Reworking a nanobody against a lactoylglutathione lyase family enzyme, one step at a time

The target is a catechol 2,3-dioxygenase-like lactoylglutathione lyase family enzyme, possibly one domain of it: MADDAPPRMRATSVSIGTPRPRQAAAFYAALLGWRVTADDGPGPGEPPEAGWAQVAPPRGETGLTINLEHERHFVAPVWPARPGEPLASQHLDVQVDGDLDAAVAHALACGARLADPQPQGDVRVMLDPDGHPFCLFV
The binder is a nanobody, and this is the sequence the work starts from: QVKLEESGGGLVQAGGSLRLSCAASGSVSSIILMGWFRQAPGKEREFVADINISNNKEYYADSVKGRFTIYRDNYKNTVYLQMNSLKPEDTAVYYCNAVVLLRGKQYWGQGTQVTVSS

Predicted structure:
Amino acid sequence: MADDAPPRMRATSVSIGTPRPRQAAAFYAALLGWRVTADDGPGPGEPPEAGWAQVAPPRGETGLTINLEHERHFVAPVWPARPGEPLASQHLDVQVDGDLDAAVAHALACGARLADPQPQGDVRVMLDPDGHPFCLFV
Amino acid sequence: QVKLEESGGGLVQAGGSLRLSCAASGSVSSIILMGWFRQAPGKEREFVADINISNNKEYYADSVKGRFTIYRDNYKNTVYLQMNSLKPEDTAVYYCNAVVLLRGKQYWGQGTQVTVSS
């Protein structure tokens, strides 16, 4: 009987669509204390926003890299979800060591916005500069 | 890799029509958008229209809405741009463009000239 184990695979990145990949990458780099590790674009004759950028954990740390990919027809998601409106089907959860209020202040200084409403005391729902929700939690 | 070949350009009088074709070959299953940009002399290349390959949603620049129609042949990896009610300001080199899934890499054709005379 052949081995039934799944193929060996590793998730290496998550990709986030954005109208401004390099600005989005700068936001996540500042938010997380991570590095911009790649970018690609724009090519000849392409708009300045074209291409993508990548943000990765500091050397020696593990984690999925984040790819910020240009979406030509980007429409900001609506949070909380409303029928018929653009859906944020995925989001980042960002664990905070210690002071959640300080983390919120940091995120705001980086260019995030605080979302409305806030469903829990131990979570803060934030919006990145393009309107993607993400969660800070303790 | 994706290779794009345009055809259908030419000279036409204002008010006339042309149809551009773009045939894709190579790694075509990875394409998520196909469409057209144009560049007039001394101007930046600008978006004209494209179509999402998975759901056929069409997108148009405001300057061409109602006059241009993009559509595709599902079986031939070919996208068409029907250009009606042409104006002299539509004069440009029209470039086929494809966007592929992995990292949104773009591919471009060599361009086809469209000239609209007064």
């Amino acid at each position: 009987m052949a081995d039934d184990a799944p193929p060996r695979m590793r998730a290496t990145s998550v990709s986030i669509g954005t109208p401004r990949p390099r600005q989005a990458a700068a936001f996540y780099a500042a938010l997380l204390g991570w590095r911009v590790t790649a970018d690609d674009g724009p090519g000849p004759g392409e708009p300045p926003e074209a291409g993508w950028a990548q943000v990765a954990p500091p050397r020696g740390e593990t984690g999925l890299t984040i790819n910020l990919e240009h979406e030509r027809h980007f429409v900001a998601p609506v949070w909380p979800a409303r029928p018929g409106e653009p859906l944020a089907s995925q989001h980042l959860d960002v664990q905070v060591d210690g002071d959640l209020d300080a983390a919120v202040a940091h995120a705001l200084a980086c260019g995030a916005r605080l979302a409305d409403p806030q469903p829990q005391g131990d979570v803060r729902v934030m919006l990145d500069p393009d309107g993607h929700p993400f969660c800070l939690f303790v | 890799q994706v290779k794009l070949e345009e055809s259908g350009g030419g000279l036409v009088q204002a008010g006339g029509s042309l149809r551009l074709s773009c045939a894709a070959s190579g790694s075509v299953s990875s394409i998520i958008l196909m469409g057209w940009f144009r560049q007039a002399p001394g101007k930046e290349r600008e978006f004209v229209a494209d179509i999402n390959i998975s759901n056929n949603k069409e997108y148009y620049a405001d300057s061409v809405k109602g006059r241009f129609t993009i559509y595709r042949d599902n079986y031939k990896n070919t996208v068409y741009l029907q250009m009606n009610s042409l104006k002299p300001e539509d004069t440009a080199v029209y470039y086929c463009n494809a966007v592929v899934l992995l990292r949104g890499k773009q591919y471009w054709g060599q361009g086809t000239q469209v000239t609209v005379s007064s």

Every structure and every outcome described here comes from a structure prediction model; no assay has measured any of them. Residues are numbered sequentially along each chain as shown, not by an antibody scheme.

The site on the target combines strand residues Trp52, Glu69 and His70 with two loop stretches, Pro44 to Pro47 with Ala50 and Gly51, and Glu71 to His73. It is a mixed surface: acids at Glu46, Glu69 and Glu71, a positive charge at Arg72, and rings at Trp52, His70 and His73. In the starting model, binder Asp50 in CDR2 forms a salt bridge with target Arg72 and also hydrogen-bonds to His73. Binder Leu33 in CDR1 and Tyr59 in CDR2 rest against His73. From CDR3, Asn97 and Gln106 hydrogen-bond to Arg72, while Arg103 lies against Trp52. The framework contributes too: Phe37 and Phe47 contact Arg72, Phe47 also touches His73, Arg45 sits against Gly45, and Trp108 packs against and hydrogen-bonds to Glu46. This is the first working design, and each step below is compared with the working design of its moment.

Step 1 is D50H/R103N/Q106R, together with V99E in CDR3. Our model estimates that this combination greatly diminishes binding, so the working design stays as it is. Before the change, Asp50 pairs with target Arg72, Gln106 hydrogen-bonds to the same arginine, Arg103 covers Trp52, and Val99 only grazes Arg72. Afterward the model finds no placement it trusts, so no new contacts can be read. A likely contributor is charge: D50H gives up the acid facing Arg72, and Q106R brings a second positive charge toward it. The four swaps came together, so none can be blamed alone.

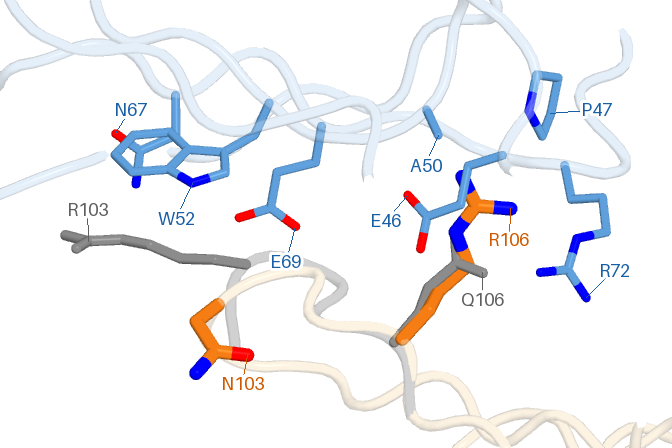
Q106R and R103N laid onto the earlier design's pose, with old side chains in gray, new ones in orange, and target residues including Glu46, Trp52, Glu69 and Arg72 in blue. In every panel, a dashed line is a polar contact in that particular model; a bond that most other predictions lack is treated as absent in the text.

Step 2 is D50E/Y59L/V99I/R103K. Binding outlook: likely strongly negative, and the working design is kept. Glu50 retains the negative charge that Asp50 offers Arg72 but is longer, Leu59 replaces the aromatic ring beside His73, and Lys103 keeps a positive charge near Trp52 in a slimmer form. Even with these fairly conservative choices, the predicted complex loses its definition. The interface may be sensitive to side-chain size as well as charge, though the step cannot say at which position.

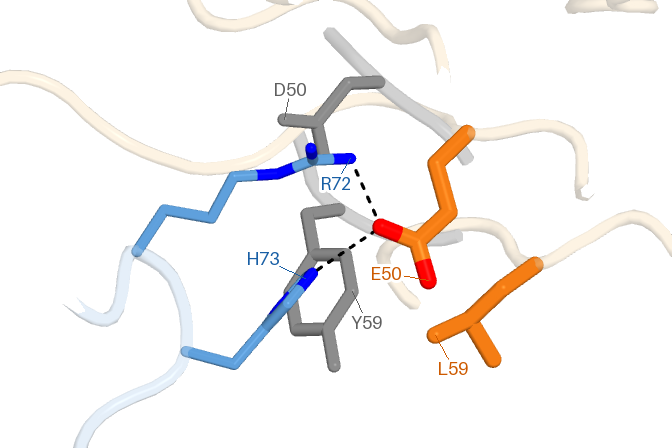
D50E and Y59L in CDR2, shown with target residues Arg72 and His73.

Step 3 is a single swap, L33D. The L33D variant should bind the target far less tightly than the working design, which therefore remains in place. Leu33 sits in CDR1 and lays a greasy side chain against target His73. With Asp33 the model no longer settles on a way to dock. Because nothing else changes, the predicted loss belongs to this swap. The probable reason is polarity: a charged group replaces a nonpolar one at a packed contact.

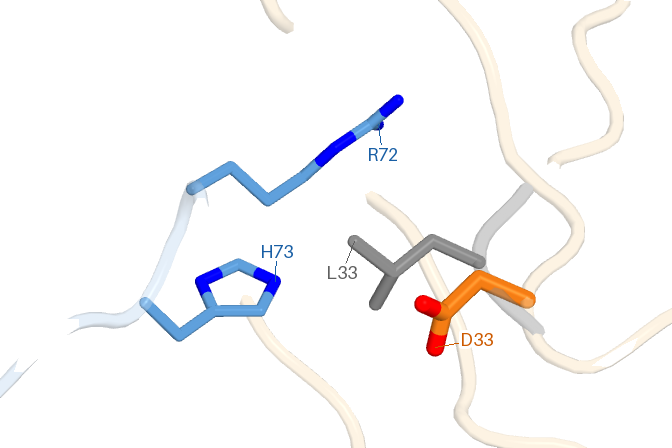
L33D in CDR1, shown with target residues Arg72 and His73.

Step 4 is D50F/R103S. As a result of D50F/R103S, predicted affinity decreases sharply, and the working design does not change. Phe50 has bulk but no charge to offer Arg72, and Ser103 is too small to cover Trp52 as Arg103 does. No reliable pose survives to show what either new residue would touch. Loss of the acid at 50 is a reasonable partial explanation, but the two swaps are not separated here.

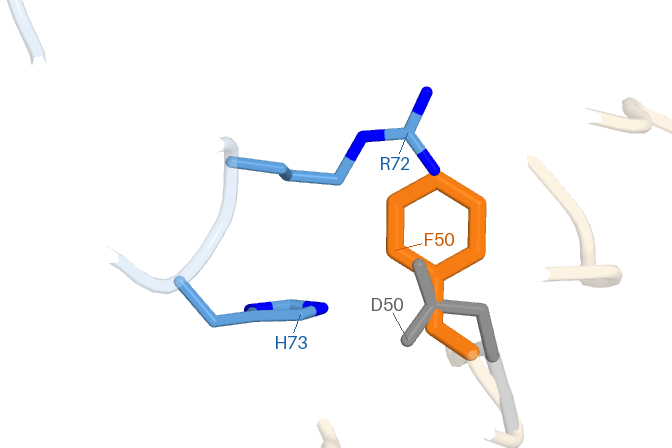
D50F laid onto the earlier design's pose, with target residues Arg72 and His73.

Step 5 is S29F/G104S. As a result of S29F/G104S, affinity toward the target is predicted to be gained, and both swaps are carried into the working design. Position 29, in CDR1, has no lasting contact with the target before or after. Position 104, in CDR3, does change: Gly104 only brushes Glu69, whereas the side chain of Ser104 hydrogen-bonds to the backbone of target His70. A small polar side chain where there was none plausibly helps, but Phe29 came along with it, so the credit is not settled.

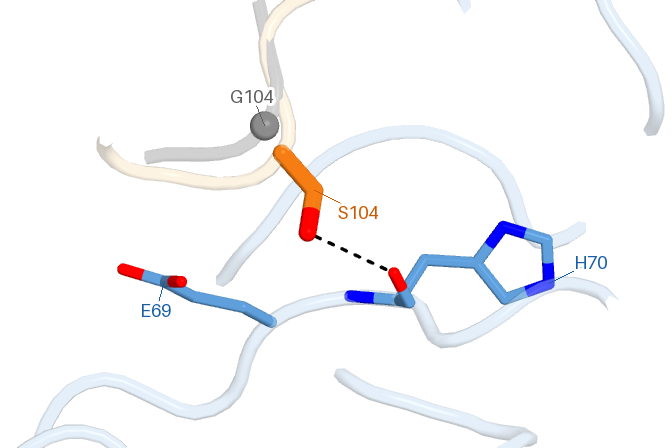
G104S in CDR3, shown with target residues Glu69 and His70.

Step 6 is R103V, made alone. Our model estimates that R103V greatly diminishes binding, so Arg103 stays. In the working design Arg103 packs against target Trp52, and its backbone hydrogen-bonds to Glu69. Valine could in principle keep a backbone bond, but it is much shorter and uncharged, and the model cannot place the variant with confidence. This isolated swap suggests that the arginine side chain itself matters, probably through its reach, its charge or both.

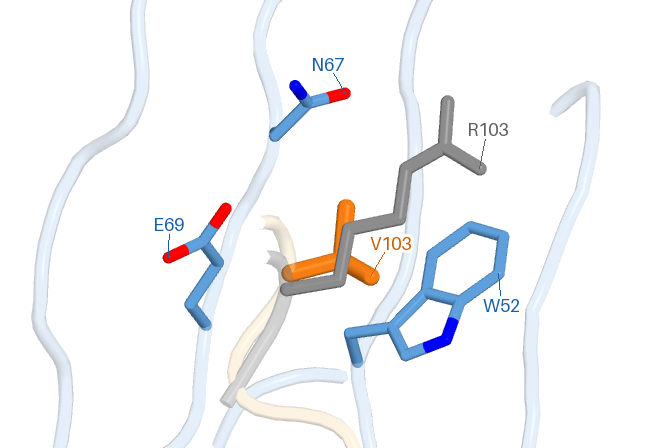
R103V in CDR3, shown with target residues Trp52, Asn67 and Glu69.

Step 7 is L33F/Y59F/N97R/V99I. Binding outlook: likely strongly negative, and none of the four is kept. Phe33 and Phe59 would both still be nonpolar or aromatic neighbors for His73, so those two changes look mild on paper. N97R is more drastic: Asn97 hydrogen-bonds to target Arg72, and an arginine there sets like charge against like. That repulsion is a fair suspicion, but the docked arrangement is lost and the swaps arrived together.

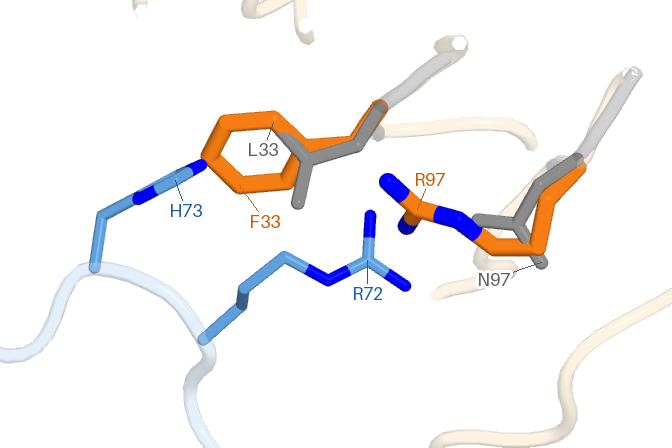
L33F and N97R laid onto the earlier design's pose, with target residues Arg72 and His73.

Step 8 is Q106N, again a lone swap. The Q106N variant should bind the target more tightly than the working design, and it becomes the new one. Asn106 has the same chemistry as Gln106 on a shorter side chain. The listed contacts are the same before and after, packing against target Glu46 and a hydrogen bond to Arg72, so they do not explain the gain. A shorter, less flexible side chain may hold that bond at lower cost, but this is only an inference.

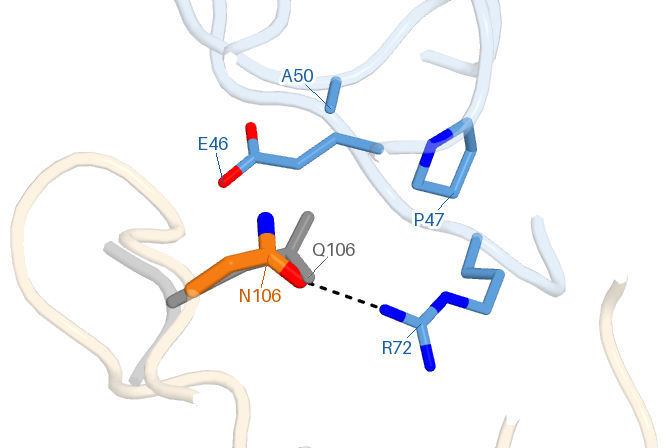
Q106N in CDR3, shown with target residues Glu46, Pro47, Ala50 and Arg72.

Step 9 is I32K/N56D. As a result of I32K/N56D, predicted affinity increases, and both swaps join the working design. Ile32, in CDR1, has no steady partner on the target; Lys32 forms a salt bridge with target Glu71. Opposite charges meeting there make a sensible explanation. Position 56, in CDR2, contacts nothing steadily as Asn or as Asp, yet its share in the gain cannot be excluded.

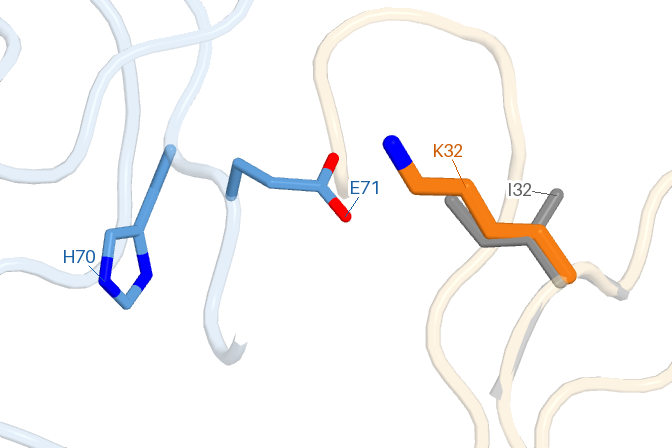
I32K in CDR1, shown with target residues His70 and Glu71.

Step 10 is L33I/N97S/L101M/S104E. As a result of these swaps, affinity toward the target is predicted to be largely lost, and the working design stands. Leu33 now packs against both Arg72 and His73, Asn97 bonds to Arg72, Leu101 merely skims Glu69, and Ser104 holds the backbone of His70. The variant gives no dependable pose in which to look for replacements. S104E puts a larger, negatively charged group close to target Glu69, where repulsion is plausible, but the other three changes may share the blame.

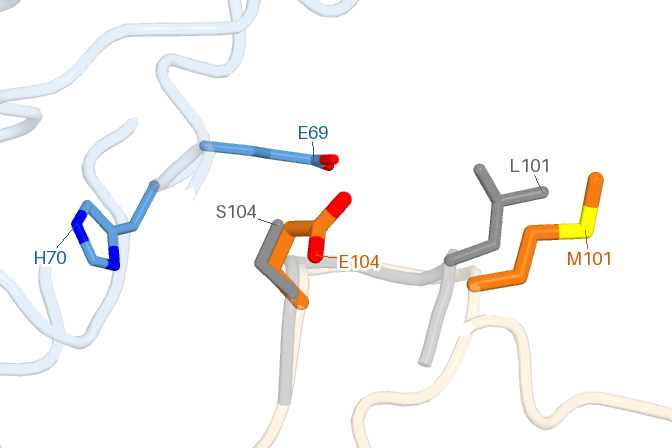
S104E and L101M in CDR3, shown with target residues Glu69 and His70.

Step 11 is R103L/N106Y. Our model estimates that R103L/N106Y greatly diminishes binding, and the working design is retained. Here the complex still docks, and the contacts look healthy. Leu103 packs against target Trp52, Asn67 and Glu69 and keeps the backbone hydrogen bond to Glu69; Tyr106 keeps its bond to Arg72 and spreads over Glu46, Pro47 and Ala50. The contacts therefore do not explain the drop. Loss of the positive charge at 103 is one possibility, consistent with R103V, but extra packing clearly does not guarantee a better prediction.

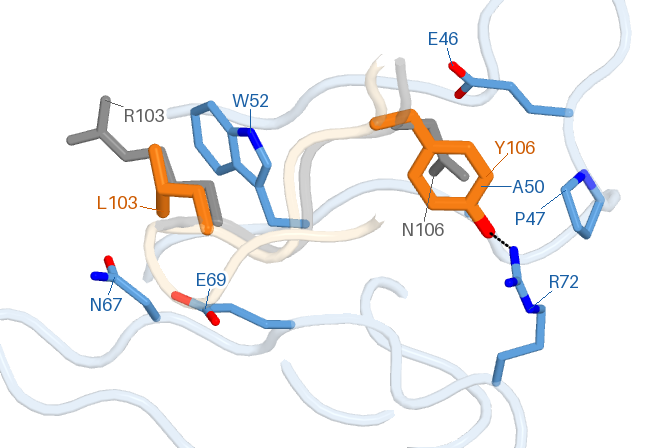
R103L and N106Y in CDR3, shown with target residues including Glu46, Trp52, Glu69 and Arg72.

Step 12 is M34L on its own. Binding outlook: likely neutral, so the working design keeps Met34. This CDR1 position has no steady contact with the target with either side chain. Exchanging one nonpolar residue for another of similar size, away from the target, gives little reason to expect a shift.

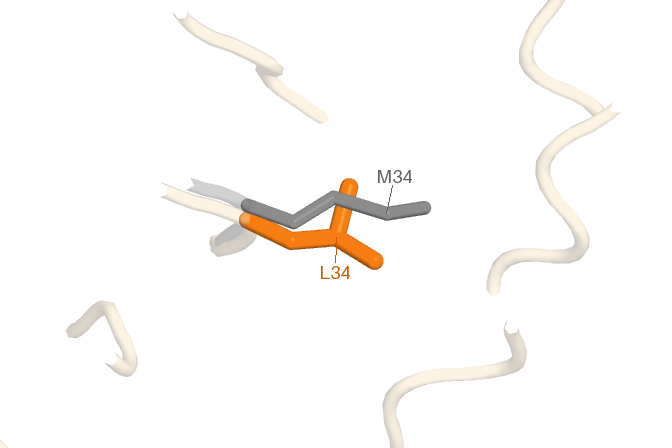
M34L in CDR1, with no target residue close enough to be drawn.

Step 13 is M34L/N52R/N55D/L102R. The M34L/N52R/N55D/L102R variant should bind the target more tightly than the working design, and all four swaps are carried forward. Positions 52 and 55 are in CDR2 and 102 is in CDR3; none of the four touches the target steadily before or after. The contacts offer no explanation. Since M34L alone was predicted neutral on this same background, the gain probably depends on the other three, individually or in combination.

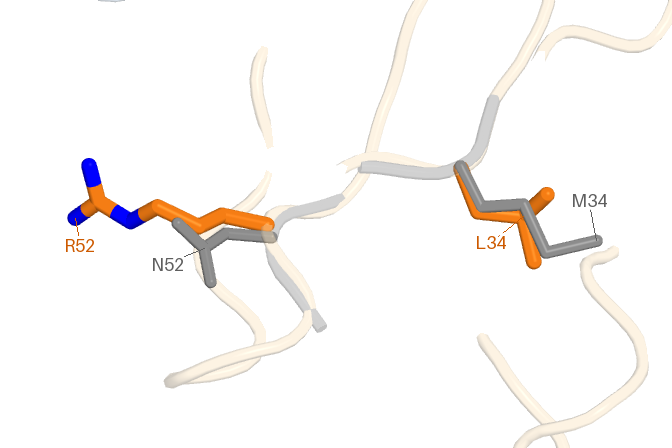
M34L and N52R, with no target residue close enough to be drawn.

Step 14 is K32L/N97W. As a result of K32L/N97W, predicted affinity decreases sharply, and the working design is unchanged. Leu32 cannot form the salt bridge that Lys32 makes with target Glu71, and Trp97 replaces a compact polar residue bonded to Arg72 with a large aromatic one. The model loses its confident pose. Both changes remove a favorable polar partner, so either could be responsible.

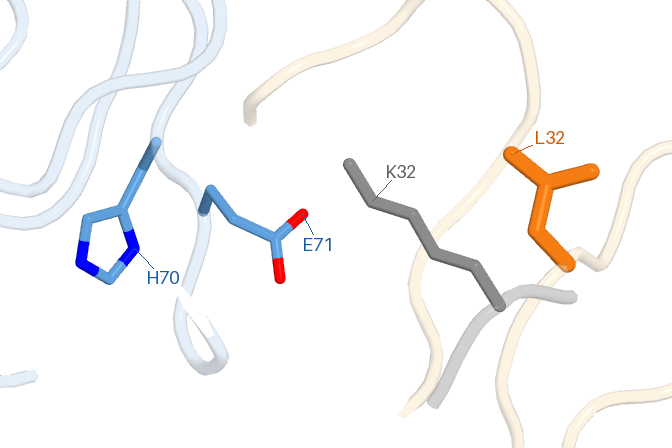
K32L in CDR1, shown with target residues His70 and Glu71.

Step 15 is L33V/Y59V/N97F/R103K. As a result of these swaps, affinity toward the target is predicted to be largely lost, and none is adopted. Val33 and Val59 are smaller than the Leu and Tyr that pack near His73, Phe97 cannot replace the hydrogen bond from Asn97 to Arg72, and Lys103 is a slimmer cover for Trp52 than Arg103. No trustworthy binding mode remains. Reduced contact area and lost polarity are both plausible causes, and the step does not divide them.

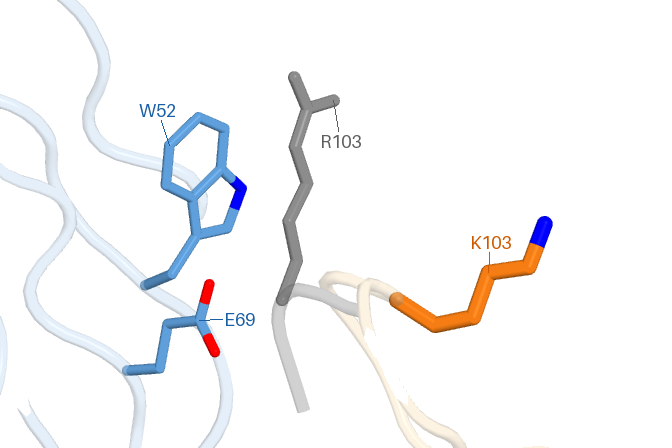
R103K laid onto the earlier design's pose, with target residues Trp52 and Glu69.

Step 16 is N97W/S104A. Our model estimates that N97W/S104A greatly diminishes binding, leaving the working design in place. This time a pose can be read. Trp97 packs against target Arg72 but no longer hydrogen-bonds to it, and Ala104 loses the bond to the His70 backbone, only grazing Trp52, Glu69 and His70. Elsewhere Arg103 gains a salt bridge with target Asp40 and Asn106 a hydrogen bond to Glu46, while Leu33 and Phe37 lose their packing on Arg72, and Phe37 also leaves Pro47. The two lost hydrogen bonds are the simplest explanation, and the new contacts evidently do not compensate in the prediction.

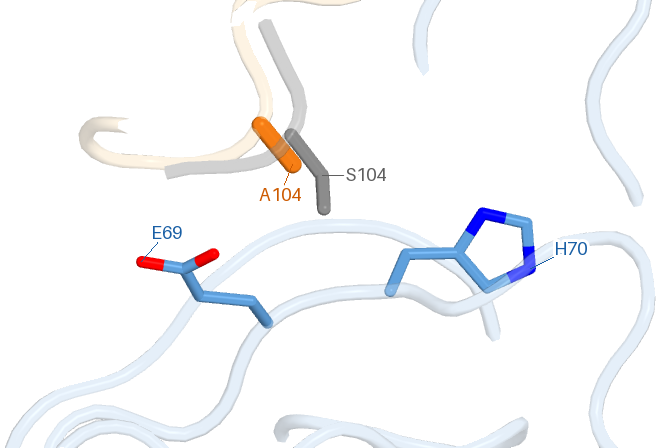
S104A in CDR3, shown with target residues Glu69 and His70.

The best design overall is the one formed at step 13. It carries S29F, I32K, M34L, N52R, N55D, N56D, L102R, G104S and Q106N, and is predicted to bind far better than the starting nanobody, through a confidently modelled interface: QVKLEESGGGLVQAGGSLRLSCAASGSVFSIKLLGWFRQAPGKEREFVADIRISDDKEYYADSVKGRFTIYRDNYKNTVYLQMNSLKPEDTAVYYCNAVVLRRSKNYWGQGTQVTVSS

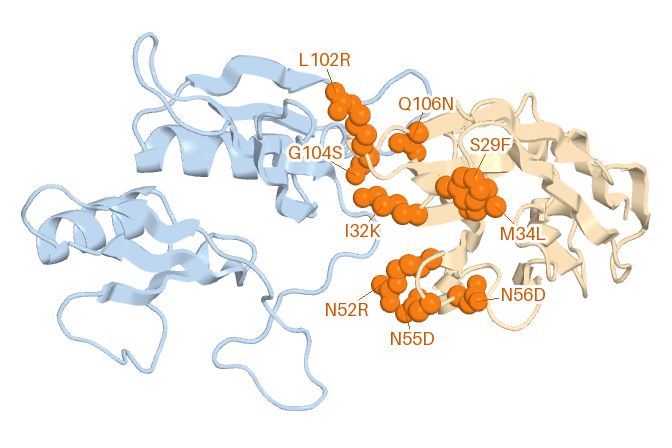
The whole final complex, with the target in pale blue, the binder in pale orange, and the side chains that differ from the start as orange spheres.

What the predictions favor is a binder that answers this mixed surface residue by residue. At 50, they favor aspartate facing target Arg72 and His73; His, Glu and Phe all appear in failed combinations, though never alone. At 33, keep a nonpolar leucine against Arg72 and His73: aspartate fails by itself, while Phe, Ile and Val fail only in company. Tyr59 beside His73 is best left alone on similar, less certain evidence.

In CDR3, arginine at 103 is the safest choice over Trp52. Valine fails alone, and Asn, Lys, Ser and Leu fail in combinations, so neither charge nor packing by itself seems enough. Asn97 suits Arg72 as a compact hydrogen-bonding residue; Arg, Ser, Trp and Phe there all accompany large predicted losses. At 104, a small side chain that can hydrogen-bond to the His70 backbone looks favorable, with Glu and Ala both found in losing sets. At 106, asparagine is the clearest single improvement, while Arg and Tyr belong to failed combinations. At 32, a positive charge to meet Glu71 looks useful, though its gain came with N56D.

The framework contacts from Phe37, Arg45, Phe47 and Trp108 were never varied, so they are best preserved rather than assumed optional. Avoid placing positive charge against Arg72, negative charge near Glu69, or a charged acid in the Leu33 contact. Finally, changes away from the interface deserve testing: the set with N52R, N55D and L102R is predicted to help for reasons the contacts do not reveal.